A minibinder against a glutathione transferase

Our starting design is a 64-residue minibinder with three helices, sitting with its first and third helices against a glutathione transferase from Caenorhabditis auriculariae. No binding was measured: every structure and every effect we discuss comes from a predictive model.

The target: MVHYKLIYFNSRGYAETARQLFALAEVEYEDIRFEHQGPEWPKLKPNTPFGQVPLLEVDGKQIPQSLAITRYLANKFGYAGKSDEDKAWADAFADQIKDLIILFGPYHIAKHAGKSADELSAILKDSVRPGLEQFYTIIAKYLKQSKSGFLLDSGITYPDLILAELTTIIDNVDPIDKSKHPELFEHQNKVRSIPQIKKWIEKRPVTEN

The starting binder: MSDEKKLKFFKYAYEAAAKFKDTMTDEEREEFDYLKEEVLEKGNITSSKVEAMQFLALELYDEQ

Backbone model:
Amino acid sequence: MVHYKLIYFNSRGYAETARQLFALAEVEYEDIRFEHQGPEWPKLKPNTPFGQVPLLEVDGKQIPQSLAITRYLANKFGYAGKSDEDKAWADAFADQIKDLIILFGPYHIAKHAGKSADELSAILKDSVRPGLEQFYTIIAKYLKQSKSGFLLDSGITYPDLILAELTTIIDNVDPIDKSKHPELFEHQNKVRSIPQIKKWIEKRPVTEN
Amino acid sequence: MSDEKKLKFFKYAYEAAAKFKDTMTDEEREEFDYLKEEVLEKGNITSSKVEAMQFLALELYDEQ
């Protein structure tokens, strides 16, 4: 029996998709969480492959990088796509989502620096919203074309889990107009209605992020 | 982006990264000190230096 340990901060963040893959697969793991500003991270950081978390341990062997961890688990549990083409498209969607998350960088930096709500709003308007609207248009196209209600016709794959979490993250930062972009919420609802995901969301720690 | 806006975003990233000086590796601290000197002390502001400080700040924070 393989022993899994997932190591991250006490937040959804970059570890949540891996947690939901474990939930979907009904595979036991240790969900290790430490406080961002606590004493644990400075002690751990120098002993990690890239100075980063999340970190997945598989029988004590470390795998770094959130998307590498997610792809590893998705392939192992059967949520990475059926065909080579599906696997490539799942990875393409995941990479598109990562590109969008990068657009939020200046906003998150300003927030961590303690800037005013007016300054944060200006950054969203100027640096983030144009990319958000383009992303909504692109994702809506693929969700409308889909025969499964997920990003790929063959059924749920790991980028669906990332997208459902991203919808909440975006909505908390810059509320999404549901009348203009209903597909994102319909998709999120479909993902979160999966029994194993629903049970996990109901029992997981409540965190700000 | 104007040099005025570049400096604004650089200072935000600098302030964010500076909160985590105690967790920096020697390599990260060297990069932090280099960018601080070039931009804040010498006035050598470029888009690539703004991006480098932003990347450092986000990596140190880990909540992205």

The binder's first helix lies along target residues that include Ala110, Lys115 and Ile123, while its third covers target Gly105 and Ile109. The second helix offers a salt bridge to target Lys45, and the tail reaches target Tyr8, Phe9 and Tyr14. Each trial edits the binder and is compared with the working design, the best one so far.

We begin with Gln64Phe. The terminal glutamine rests against target Tyr14 and hydrogen-bonds to it through its own backbone. The modelled interaction gets much stronger, and the edit enters the working design. Phenylalanine still lies against Tyr14, without the hydrogen bond, so an aromatic ring probably suits this surface better than a polar amide.

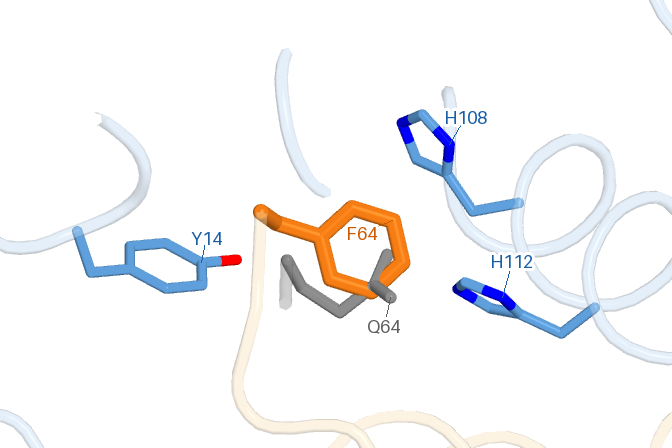
Gln64Phe with target Tyr14, His108 and His112, showing the old side chain in gray, the new one in orange and the target's residues in blue. Throughout, dashed lines are the polar contacts of just the one model drawn; the description keeps to bonds found in a majority of the models.

Glu28Lys reverses the charge of the second-helix residue that pairs with target Lys45. This is predicted to be strongly deleterious. Two positive charges now sit close together, and binder Phe20 and Thr23 lose target contacts too. Repulsion in place of attraction is the likely cause.

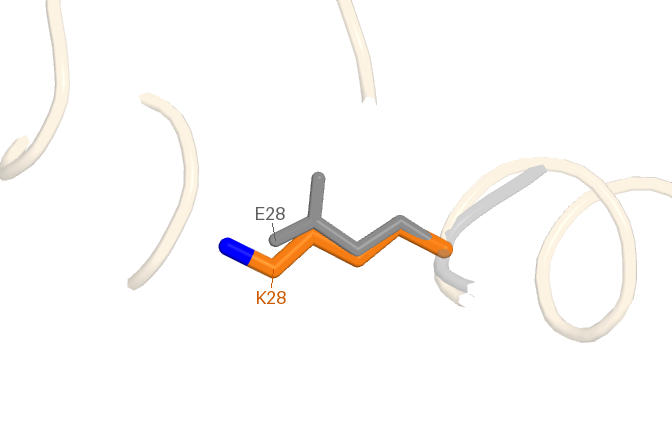
Glu28Lys, with the old binder laid onto the new pose.

Next comes Glu59Arg, on the third helix, where the glutamate now only grazes target Gln52. The design ranks better, and we keep the arginine. It lies along Gln52 and hydrogen-bonds both to that residue and to the backbone of target Phe50. A longer, positive side chain seems to fit here, and binder Ala16 and Thr23 also gain contacts.

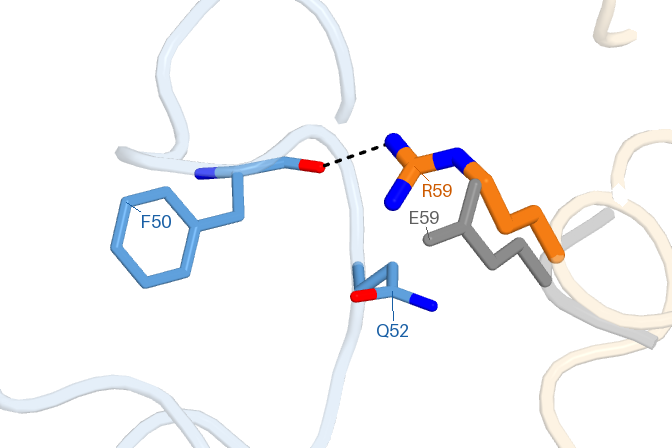
Glu59Arg with target Phe50 and Gln52.

Asp62Asn alters a tail residue that touches target Phe9 and Gln52 and hydrogen-bonds to the backbone of target Val53. The edit is predicted to be neutral, and the aspartate stays. Asparagine preserves those interactions, which suggests that the negative charge is dispensable.

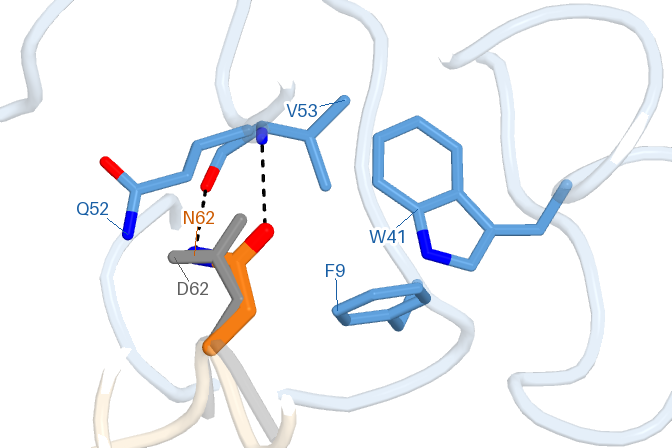
Asp62Asn with target Phe9, Trp41, Gln52 and Val53.

Now take Glu63Gln/Phe64Gln. In the tail, Glu63 touches target Phe9 and hydrogen-bonds to target Ser11 and His36, while Phe64 nestles among target Tyr14, Ile101, His108, Leu166 and Ile169. By the model, this variant is far less likely to bind. Gln63 shifts to target Gln52, and Gln64 merely brushes Ser11 and His36. Emptying the largely hydrophobic pocket plausibly hurts, as the first trial would suggest, but we cannot separate the two edits.

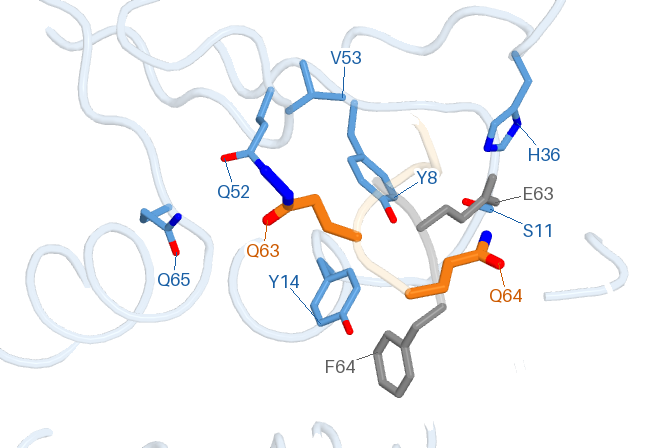
Glu63Gln/Phe64Gln with target Tyr8, Ser11, Tyr14, His36, Gln52, Val53 and Gln65.

On the first helix, Glu15Phe replaces a residue that touches target Ala113 and forms a salt bridge with target Lys115. The edit is predicted to weaken binding. The ring keeps the Ala113 contact but cannot pair with the lysine, and binder Lys19 loses its hydrogen bond to the backbone of target His112. Charge appears more useful here than hydrophobic bulk.

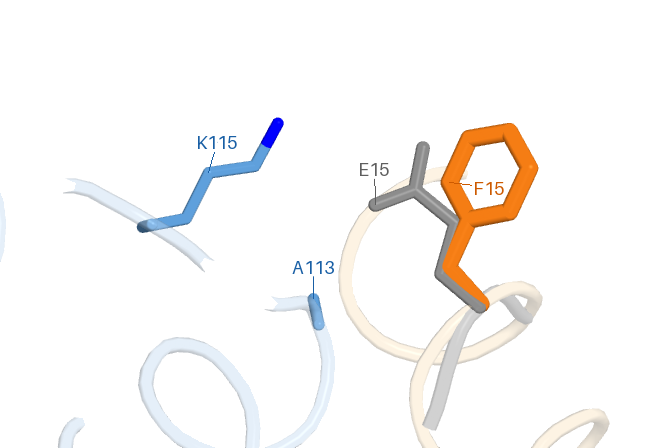
Glu15Phe with target Ala113 and Lys115.

Leu58His/Arg59Tyr changes neighbours on the third helix: the leucine covers target Gly105 and Ile109, and the arginine bonds to target Phe50 and Gln52. The pair ranks far worse. Tyrosine retains both hydrogen bonds, but histidine moves to target Tyr14, and binder Asp62 loses its bond to target Val53. Giving up the leucine's nonpolar contact may be costly, though either edit could be responsible.

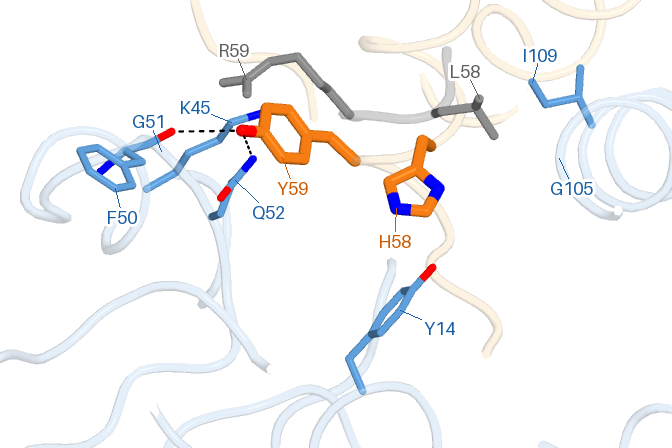
Leu58His/Arg59Tyr with target Tyr14, Lys45, Phe50, Gly51, Gln52, Gly105 and Ile109.

With Asp62Pro/Phe64Gln we return to the tail, where the aspartate bonds to the backbone of target Val53 and the phenylalanine fills the pocket by target Tyr14. The modelled interaction becomes much weaker. Proline touches target Phe9 and Trp41, Gln64 leaves the pocket for target Gln52 and Gln65, and the tail makes backbone hydrogen bonds to target Val53 and Ser66. These apparently cannot compensate for the lost ring, although the rigid proline may share the blame.

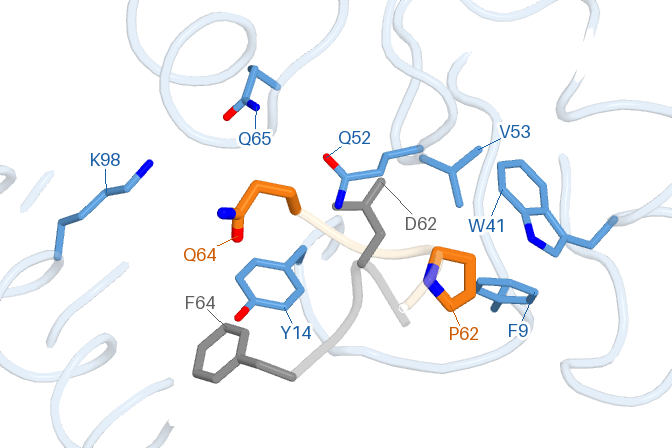
Asp62Pro/Phe64Gln, with the old binder laid onto the new pose, beside target Phe9, Tyr14, Trp41, Gln52, Val53, Gln65 and Lys98.

Arg59Lys exchanges the arginine bonded to target Phe50 and Gln52 for another positive residue. The design ranks about the same, so arginine remains. Lysine lies against Gln52 without either hydrogen bond. That refines our earlier reading: length or positive charge may matter more than those particular bonds.

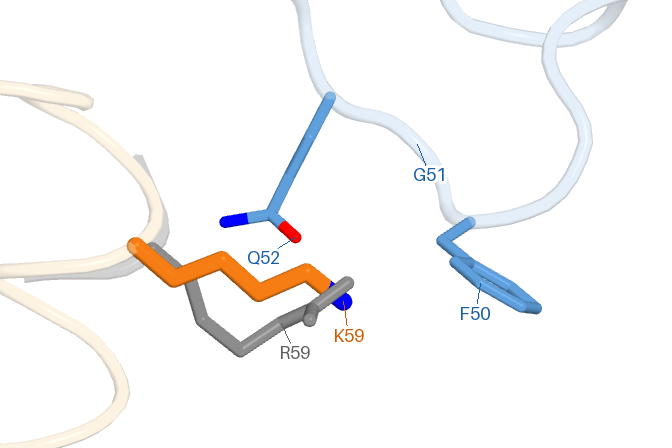
Arg59Lys with target Phe50, Gly51 and Gln52.

Gln54Asp shortens a third-helix side chain that leans on target Ile109. The prediction is that this is deleterious. Aspartate still touches Ile109, so the contacts offer no clear explanation, though a charge beside a hydrophobic residue may be unwelcome.

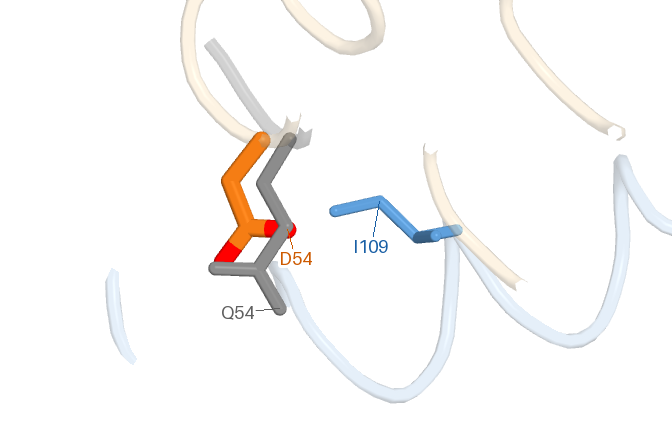
Gln54Asp with target Ile109.

In Ala16Tyr, we enlarge a first-helix residue that sits against target His112 and Ala113. Predicted binding weakens sharply. The tyrosine touches target Ile109 and His112 but no longer Ala113. The helices probably approach too closely here to take a large ring without shifting.

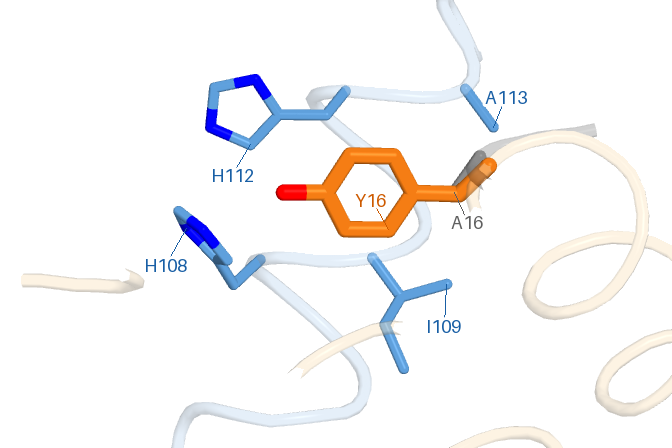
Ala16Tyr with target His108, Ile109, His112 and Ala113.

Phe20Met/Asp62Gln edits two separate sites. The first-helix phenylalanine touches target His36 and Gln37, and the tail aspartate contacts target Phe9, Gln52 and Val53. Together the edits are predicted to be beneficial, and both join the working design. Methionine keeps the His36 contact, while glutamine preserves the aspartate's interactions and adds a hydrogen bond from its backbone to target Tyr8. A better-seated tail or a more flexible residue at 20 could explain the gain, and no variant tells them apart.

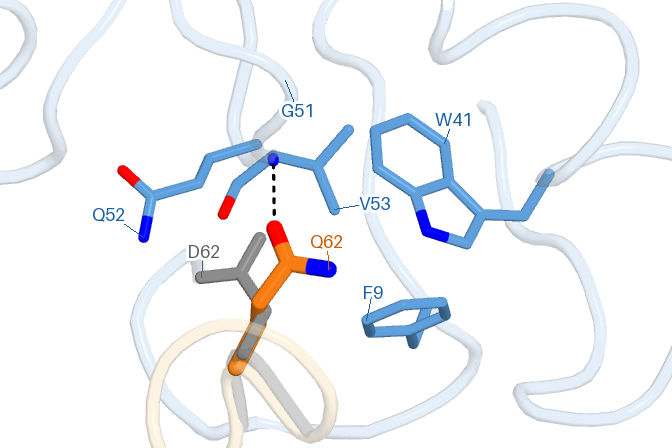
Asp62Gln with target Phe9, Trp41, Gly51, Gln52 and Val53.

Consider Thr23Lys/Arg59Glu. The threonine rests on target Trp41 and bonds through its backbone to target Lys45, while the arginine engages target Phe50 and Gln52. The model finds this variant less likely to bind. Lys23 only skims target Gln37, Gly38 and Pro42, and Glu59 holds Gln52 but loses Phe50. Undoing the earlier arginine gain probably contributes, and the threonine's lost contacts may as well.

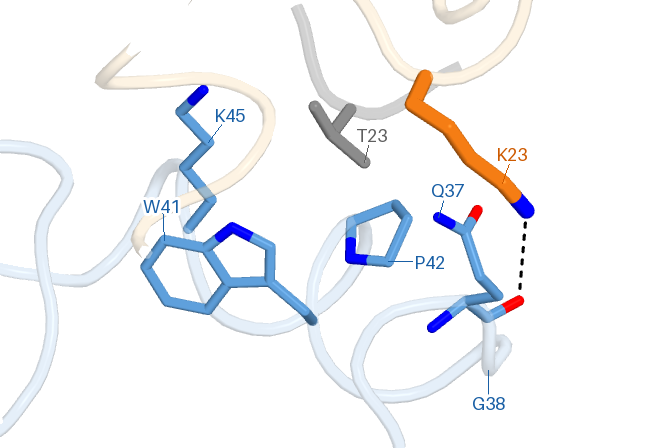
Thr23Lys with target Gln37, Gly38, Trp41, Pro42 and Lys45.

Glu15Leu/Glu28Tyr replaces the glutamates that pair with target Lys115 and Lys45, respectively. The result ranks much worse. Leucine touches target Ala113, tyrosine finds no lasting partner, and both salt bridges are gone. This fits the single edits at these positions in suggesting that both lysines favor acidic partners.

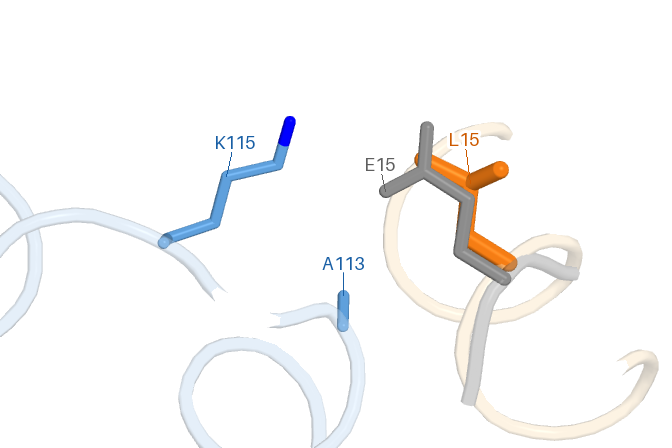
Glu15Leu with target Ala113 and Lys115.

Gln54Leu puts a hydrophobic residue where the glutamine meets target Ile109. It is predicted to weaken binding greatly. Leucine still touches Ile109, and binder Ala16 and Phe64 even gain contacts, so the contacts do not account for the loss. Since aspartate also fared poorly, glutamine's combination of length and neutral polarity may be what fits.

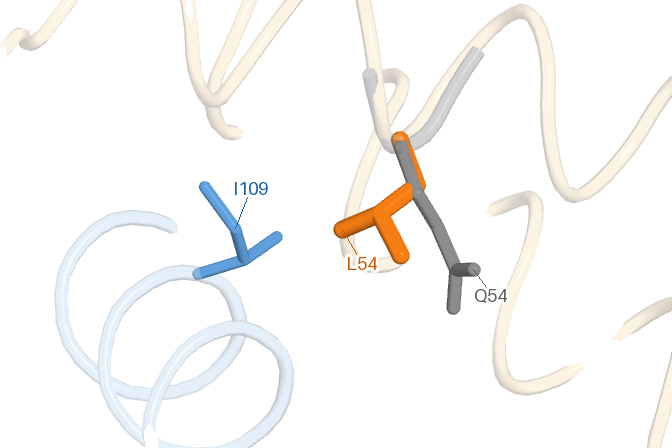
Gln54Leu with target Ile109.

Phe9Lys/Phe64Gln replaces two binder rings, one against target Ile123 and the other among target Gly13, Tyr14, Ile101, Leu166 and Ile169. The modelled interaction gets weaker. Lysine makes no stable target contact, and glutamine has only a hydrogen bond from its backbone to Tyr14. Lost hydrophobic burial is the likely reason, but the share belonging to position 9 is unknown.

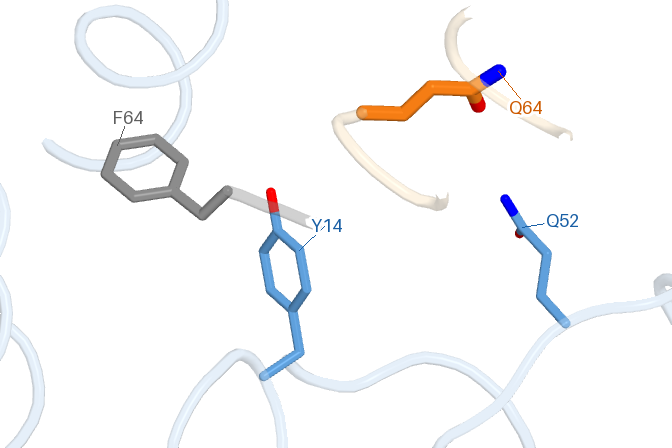
Phe64Gln, with the old binder laid onto the new pose, beside target Tyr14 and Gln52.

The best design overall carries Phe20Met/Glu59Arg/Asp62Gln/Gln64Phe. It ranks far better than the start, and the model is confident in its interface.

Its sequence: MSDEKKLKFFKYAYEAAAKMKDTMTDEEREEFDYLKEEVLEKGNITSSKVEAMQFLALRLYQEF

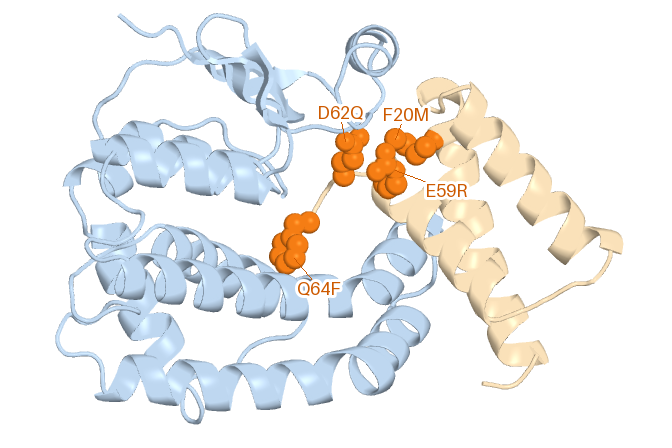
The whole final complex, with the target in pale blue, the binder in pale orange and the side chains that differ from the start as orange spheres.

So what does this target want from a binder? The predictions favor an aromatic residue at binder position 64, in the pocket formed by target Tyr14, Ile101, Leu166 and Ile169. They favor glutamates at binder positions 15 and 28, facing target Lys115 and Lys45, and a long positive side chain at binder position 59, beside target Gln52. Binder position 16 appears to need a small residue, and 54 does best with glutamine. The binder's Met20 and Gln62 are supported as a pair, while its Phe9, Thr23 and Leu58 look worth keeping, though they were only changed alongside other residues.

The predictions argue against glutamine in the hydrophobic pocket, a positive charge facing target Lys45, and bulk against target His112 and Ala113. They also warn against assuming that a more hydrophobic side chain is an improvement, since that exchange fares poorly at binder positions 15 and 54.